Designing a minibinder against an NlpC/P60 family protein

A tryptophan sits in a loop of this target, an NlpC/P60 family protein from Actinomycetota, offering a broad aromatic face in a largely polar site. Around it lie histidines and a loop rich in serines and acidic residues.

The target sequence: MDAGGDRSRARPDPRAGPAAREPGSRPARRAARSPDRRGLTTTQTLICRSGVAPVRAAPDDSSEQVTQALAGEPLTIEERRGGWARIRTAYDYPGWVREDALGSGDPQLPAPREGDPVAEARAYLGAPYEWGGLSERGIDCSGLVHMAYRRLGRLIPRDAHQQEVAAIEIDKAEARPGDLVCFGDHGRAHHIAFWLGQGRILHATAREGVNAVVEEPLENVDARPVRFARLTNR

The starting minibinder, 71 residues long: MAISAREFLRRVAGRRLRFRRLLEMSGPPLAREMLDDLRRGTSATAEAFLERFRPRLSPFSVAELEQIAGI

Folding the sequences together gives this model.
């Protein structure tokens, strides 16, 4: 399966396993803080001022882009180091961002609204595939699913395996348009797509010759095992 | 016990995995550097390779590479 799967998450080890970093994580205040004290350590929230800012695995422009921060997105600052800030997103995702992308301001996340996640994902049709991407200029497989829900005001996990774990597994016979198709070992999905029904999916794929957000037959993705899953309503 | 970088490269190349896709799609110096290391055998084993690059990779990318290497 050369679906260009966003396996930005190969295994559920540290990220999923240390639910501590995501759900039930190591408690919020564990990281060492500036000792701005008379009784409290202050955790600062800033917004992303850039249109798109890479979020990286290390404070180094040559490290892996793990996600992106978009304009107006609130970021909790956990540490600063040499022009970089270690941040945590509103969907509880950690990484490093350049300080010059950050500033004060009012958070701008979409408010909850009714809608169809597939319709929201279709806004990205033709967008190029980009590892760790979350924008029309480049997006990965779980980024597409994440942004479809974010545009409806729901913050779901960033990585494919996290999205799989957050969903309820369903039989293919019960799958409906808008359900998810997960690829890879259980709990370790390395690619994810929207099911459209009738054997078709909507996904961002790095597959040679495609490298974009497309709608296509499920059969074009050659990865096993395949599972169907449903993110239940909020 | 430890697999060679050469065997590790074969395992990575023969799979559609997150790391392989990172290497294929990326223009970043990191992906090129990792490929060069594997091809040249600069790191003798998968463990040495991972030790060298771990500081620049997400925990999930590291976990995937460890799974491929059988570590």

All structures and outcomes here are computed, and none has been checked by experiment.

At the start, binder L22 rests against that tryptophan, target W131, and binder L30 lies on target S63 and E64. Binder R56, S58 and S61 all hydrogen bond to target E64. Elsewhere, binder R21 hydrogen bonds to target H190, and binder R16 forms a salt bridge with target D222. Each round makes substitutions in the baseline, the best binder so far, and is judged against it.

Q: What does R16E/S58A do to the starting design?

A: It is predicted to be severely damaging, and the baseline stays. Both positions are in binder loops. Glutamate at 16 would put like charges together at target D222, while alanine at 58 lacks the hydroxyl that bonds to target E64. Either could be responsible, but the variant has no reliable pose to inspect.

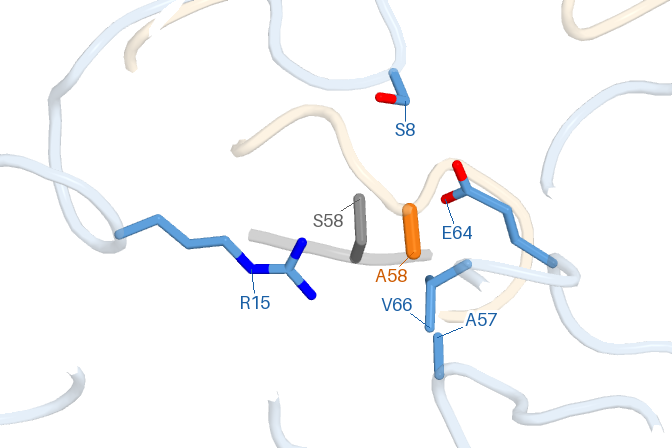
S58A laid onto the earlier pose, with the old side chain gray, the new one orange, and target residues including A57, E64 and V66 blue. Throughout, dashed lines are the polar contacts of just the one model drawn; only those that persist from model to model count as bonds in the text.

Q: How does P59D fare, at the start of the binder's fifth helix?

A: This variant is expected to be a far weaker binder and is dropped. Binder P59 has no steady contact with the target, and the variant cannot be placed with confidence, so contacts do not explain the result. Proline's rigid ring may help position its neighbours, binder S58 and S61.

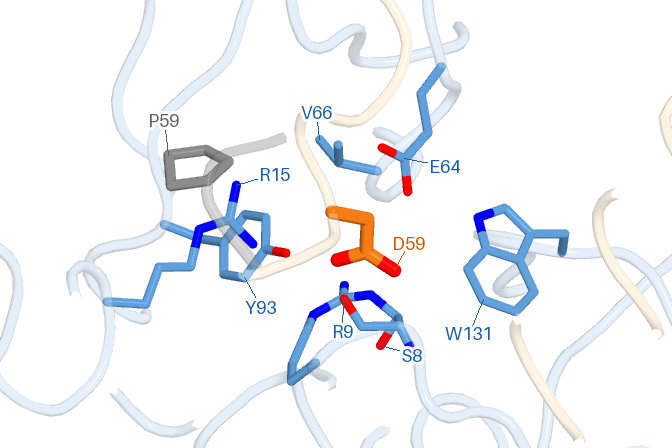
P59D laid onto the earlier pose, with target E64, V66 and W131.

Q: What comes of R15P/F19G?

A: The pair is predicted to be beneficial and becomes the baseline. Binder position 15 is in a loop and 19 is in the second helix, and neither touches the target consistently before or after. The pose shifts, so the benefit may come indirectly from a change in the binder's shape. Neither substitution can be credited alone.

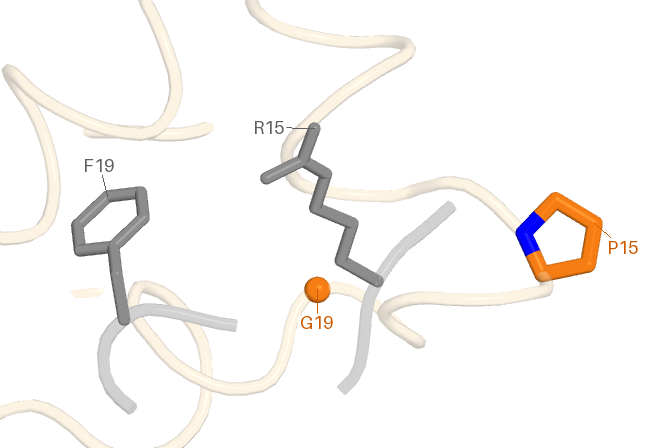
R15P/F19G, with the old binder laid onto the new pose and no target residue near enough to draw.

Q: What about R20D/L57I?

A: Together they are predicted to be deleterious and are not kept. In the second helix, binder R20 grazes target R207, whereas aspartate has no lasting partner. Binder loop residue 57 goes from brushing target A57 and E64 to packing against the latter. The pose moves, however, and the binder's own E64 loses its salt bridge to target R188, which may outweigh the closer packing.

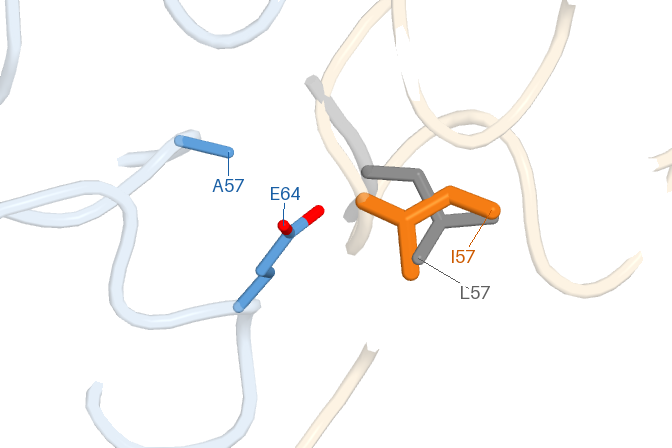
L57I beside target A57 and E64.

Q: How does the design respond to R56P, in its fourth helix?

A: The substitution is predicted to be highly damaging and is discarded. Binder R56 hydrogen bonds to target S62, lies against target S62 and S63, and makes a backbone-to-backbone hydrogen bond with target E64. Proline has neither arginine's polar reach nor a backbone NH, and it can distort a helix. Any of these could explain why no dependable pose emerges.

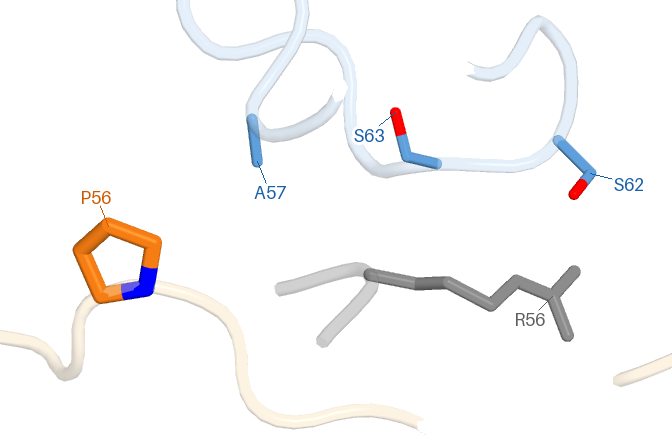
R56P laid onto the earlier pose, with target A57, S62 and S63.

Q: What is the effect of Q67N, in the fifth helix?

A: It is predicted to be neutral, and the baseline keeps glutamine. Binder Q67 hydrogen bonds to target R188, which the shorter asparagine only just reaches in a shifted pose. That bond seems to contribute little.

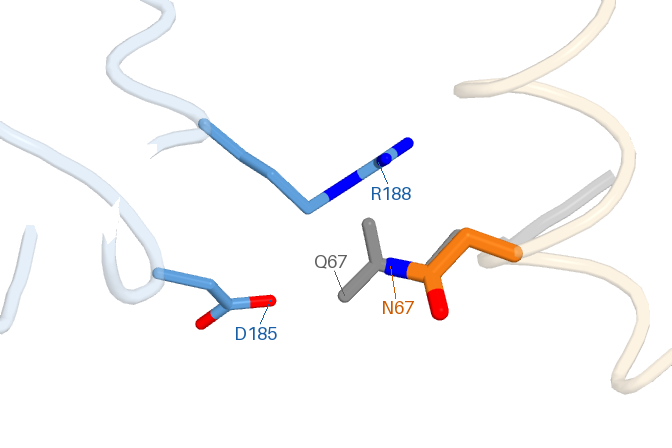
Q67N with target D185 and R188.

Q: Where does R18L/A63Q lead?

A: To a design expected to be a weaker binder, so the baseline holds. Binder position 18, in the second helix, has no steady contact either way, and 63, in the fifth, skims target R188 both before and after. The cost may lie in the altered pose, where binder L30 no longer packs against target E64, nor binder R56 against target S62.

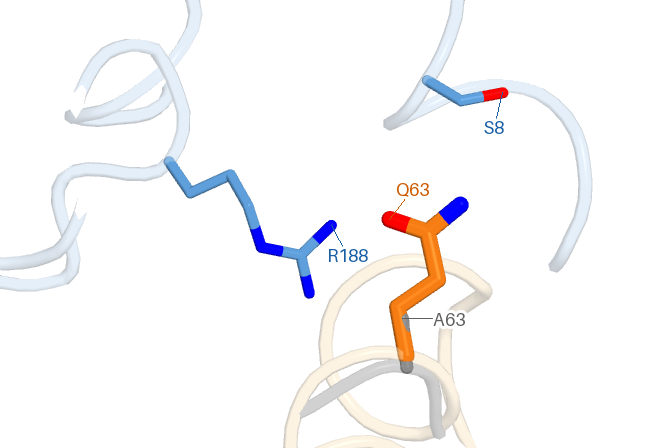
A63Q with target S8 and R188.

Q: What happens with S26L/E64G?

A: This pair is predicted to be damaging and is set aside. Binder loop residue 26 trades a faint touch on target W131 for packing against target E64. In the binder's fifth helix, glycine at 64 removes the salt bridge to target R188 and may loosen the helix. As the pose shifts, binder L30 leaves target E64 and binder Q67 loses its bond to target R188. The two substitutions' effects cannot be separated.

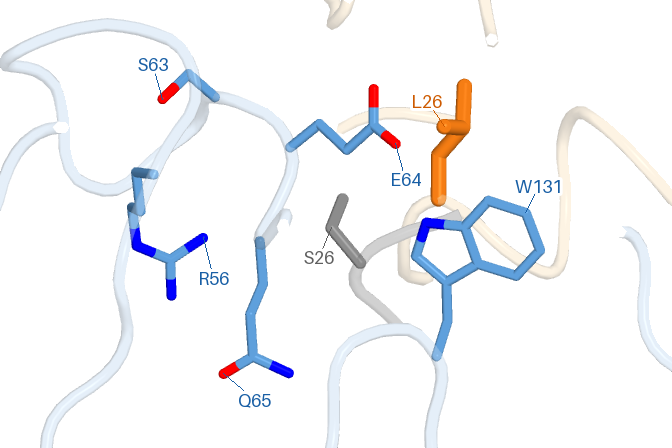
S26L among target S63, E64, Q65 and W131.

Q: How does S58Y compare with the baseline?

A: It is predicted to be strongly deleterious, so serine stays. From its loop, binder S58 hydrogen bonds to target E64 through both backbone and side chain. With tyrosine, no trustworthy pose is found. Its hydroxyl sits at the far end of a large ring, which suggests that this position needs a hydrogen bonding group close to the backbone.

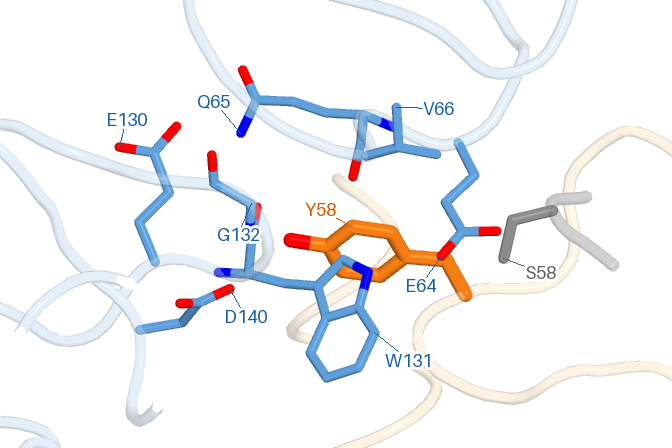
S58Y laid onto the earlier pose, with target E64, Q65, E130 and W131.

Q: What does E24G/G27P bring?

A: The combination is predicted to be advantageous and is carried forward. In the second helix, binder E24 lies against target W131 and A206, whereas glycine only grazes the tryptophan. In the following loop, proline at 27 meets target S62 where glycine had no steady contact.

In the new pose, binder S26 packs against target W131 and forms a backbone-to-backbone bond with target Q65, and binder F60 reaches target S8. Binder R56 gives up its packing on target S62, and binder E64 its salt bridge to target R188. A flexible glycine and a rigid proline may together reshape the loop to suit the site.

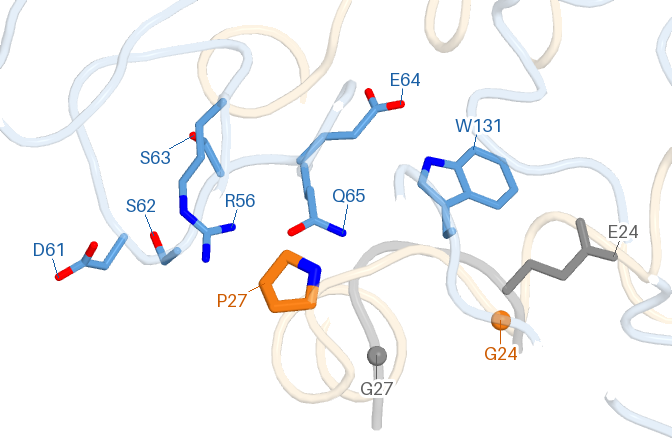
E24G/G27P with target S62, E64, Q65 and W131.

Q: And P59H?

A: Histidine here is predicted to be very damaging and is not adopted. Binder P59 still has no steady target contact, yet replacing it again leaves no credible pose. Since aspartate and histidine are so different, the likely common cause is the loss of proline's backbone constraint.

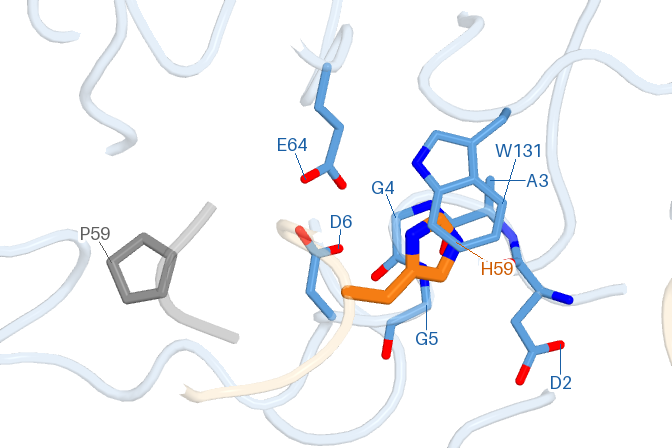
P59H laid onto the earlier pose, with target G4, D6, E64 and W131.

Q: What follows from L17F/F60E?

A: The variant is expected to be a weaker binder, leaving the baseline unchanged. In the second helix, binder L17 touches target M1, a contact that phenylalanine does not keep. In the fifth, binder F60 lies across target D6, S8, R9 and A10, while glutamate meets target R9, A10 and H161 in a shifted pose. This round alone cannot apportion the loss.

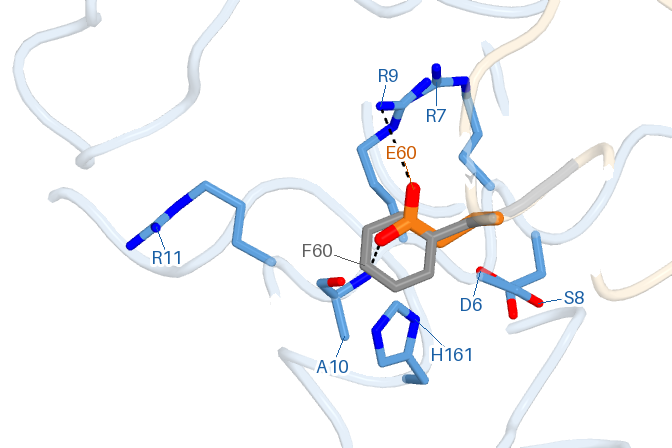
F60E with target D6, S8, R9, A10 and H161.

Q: What does F60E do on its own?

A: It is predicted to be deleterious here too, and is dropped. Glutamate leaves target D6 and S8, keeps target R9 and A10, and gains packing, a salt bridge and a hydrogen bond at target R11. But the binder moves, its R21 settling on target D6 and its S26 slipping off target W131. New polar contacts do not guarantee a better design, and this position may prefer a nonpolar side chain.

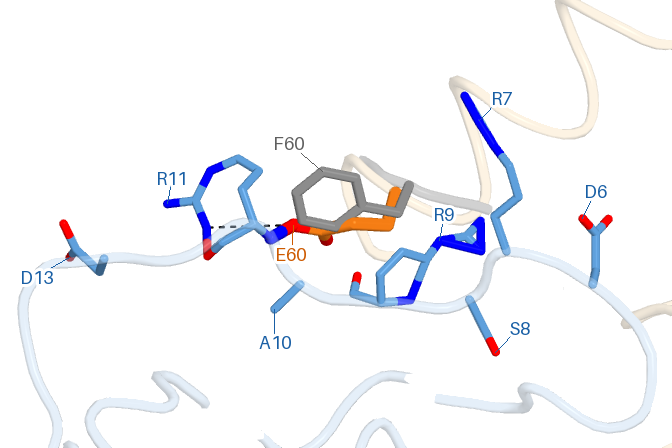
F60E with target R9, A10, R11 and D13.

Q: How does M25R/S26I turn out?

A: It is predicted to be severely deleterious and goes no further. Binder loop residue M25 lies against target E64 and W131, while binder S26 touches the same tryptophan and bonds to the backbone of target Q65. The variant has no reliable pose. A charge at 25 or a branched side chain at 26 could plausibly upset this close fit.

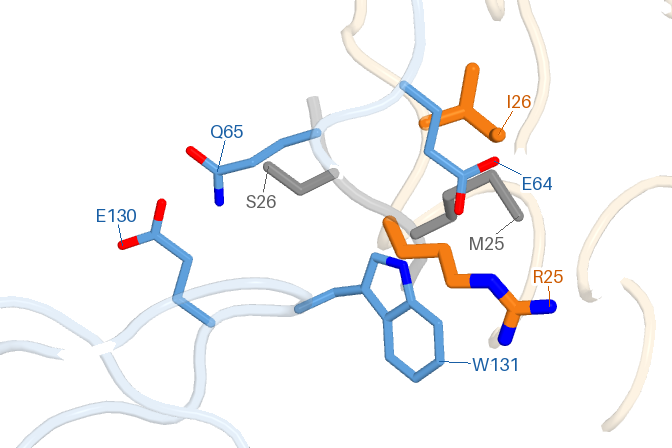
M25R/S26I with target E64, Q65, E130 and W131.

Q: What is the result of F60V?

A: Valine is predicted to be beneficial and joins the baseline. Where phenylalanine spans target D6, S8, R9 and A10, valine sits against target A10 and H161 in an adjusted pose. Taken with the glutamate result, this suggests that a compact, nonpolar side chain suits the position.

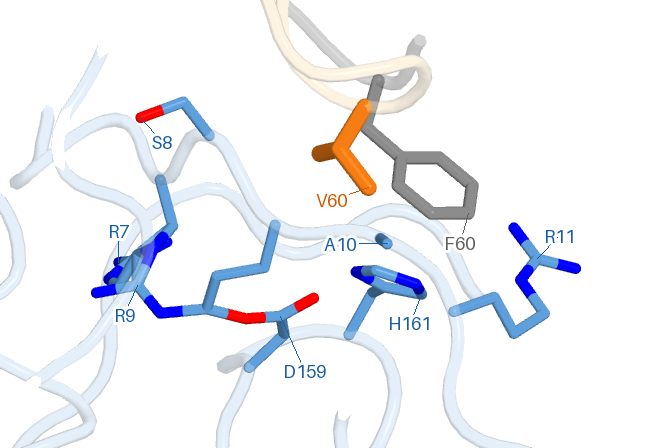
F60V with target S8, R9, A10 and H161.

Q: What changes with R21K, in the second helix?

A: The design is expected to be a stronger binder and becomes the baseline. Binder R21 rests on target G5 and D6. With a shift in pose, lysine instead lies against target W131 and hydrogen bonds to target H191 and the backbone of target H190. The charge is unchanged, so shape probably matters: lysine's carbon chain can follow the aromatic ring while its small amino tip reaches polar partners.

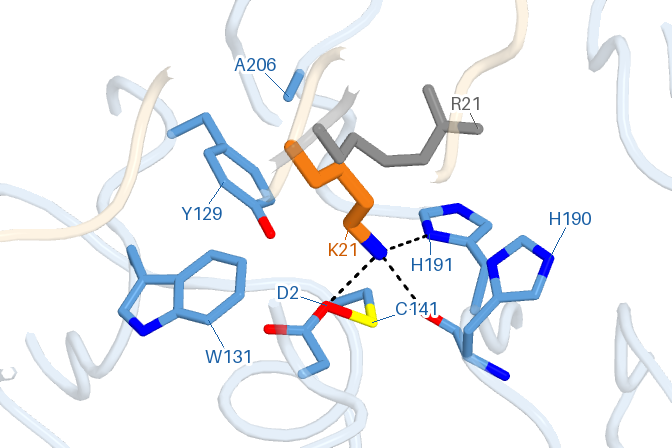
R21K with target Y129, W131, H190 and H191.

Q: How does L30F play out in the third helix?

A: It is predicted to be highly damaging, so leucine remains. Binder L30 packs against target S63 and E64, but phenylalanine keeps only the latter. The larger ring appears to push the binder out of register: its K21 loses the bond to target H191, its L22 comes off target W131, and its S26 loses a bond to that tryptophan's backbone.

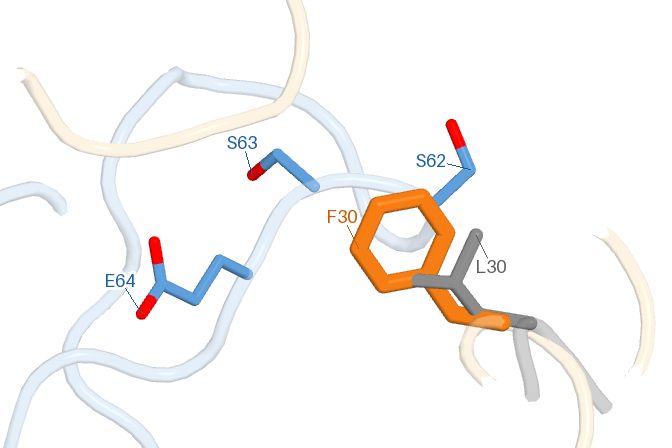
L30F with target S62, S63 and E64.

Q: What does P27Q/V60Y give?

A: A design expected to be a much weaker binder, which is not kept. Binder loop residue 27 moves from target S62 and E64 to target Q65. Binder residue 60, which in this baseline rests on target G4, D6 and R7, moves to target H161. The shifted pose also breaks the backbone bond between binder S26 and target Q65. A looser loop, a bulkier residue at 60, or both may be responsible.

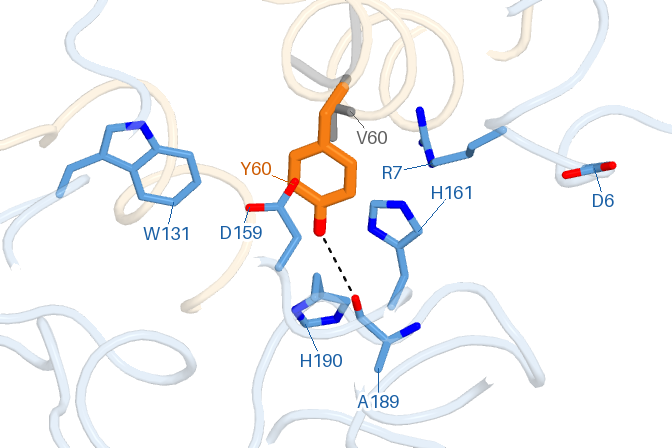
V60Y with target D6, R7, W131 and H161.

The best design overall carries R15P/F19G/R21K/E24G/G27P/F60V. It is expected to be a far stronger binder than the start, and its interface is predicted with confidence.

Its sequence: MAISAREFLRRVAGPRLRGRKLLGMSPPPLAREMLDDLRRGTSATAEAFLERFRPRLSPVSVAELEQIAGI

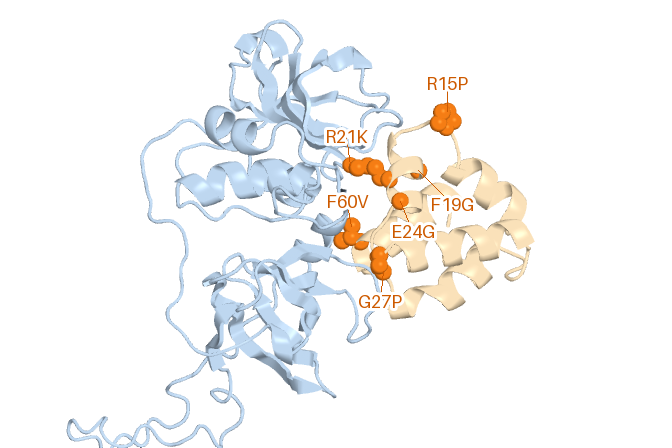
The whole final complex, with the target pale blue, the binder pale orange, and side chains that differ from the start as orange spheres.

The predictions favor a binder that holds both target W131 and the target loop from S62 to Q65. Around the tryptophan, they favor the nonpolar chains of binder L22 and M25, a lysine at 21 that also reaches target H190 and H191, and a small serine at 26 whose backbone pairs with target Q65. Along the target loop, binder P27 and L30 supply modestly sized packing groups, while binder R56, S58 and S61 supply hydrogen bonds centred on target E64. At the edges, binder R20 pairs with target E208, binder Q67 bonds to target D185, and a compact nonpolar residue is preferred at binder position 60, although its partners vary with the pose.

The predictions disfavor aromatic bulk at binder positions 30 and 58, glutamate at 60, proline at 56, and replacing the proline at 59, even though it makes no steady contact. Above all, they favor side chains that fit without pulling the binder off the target's tryptophan or its serine and glutamate loop.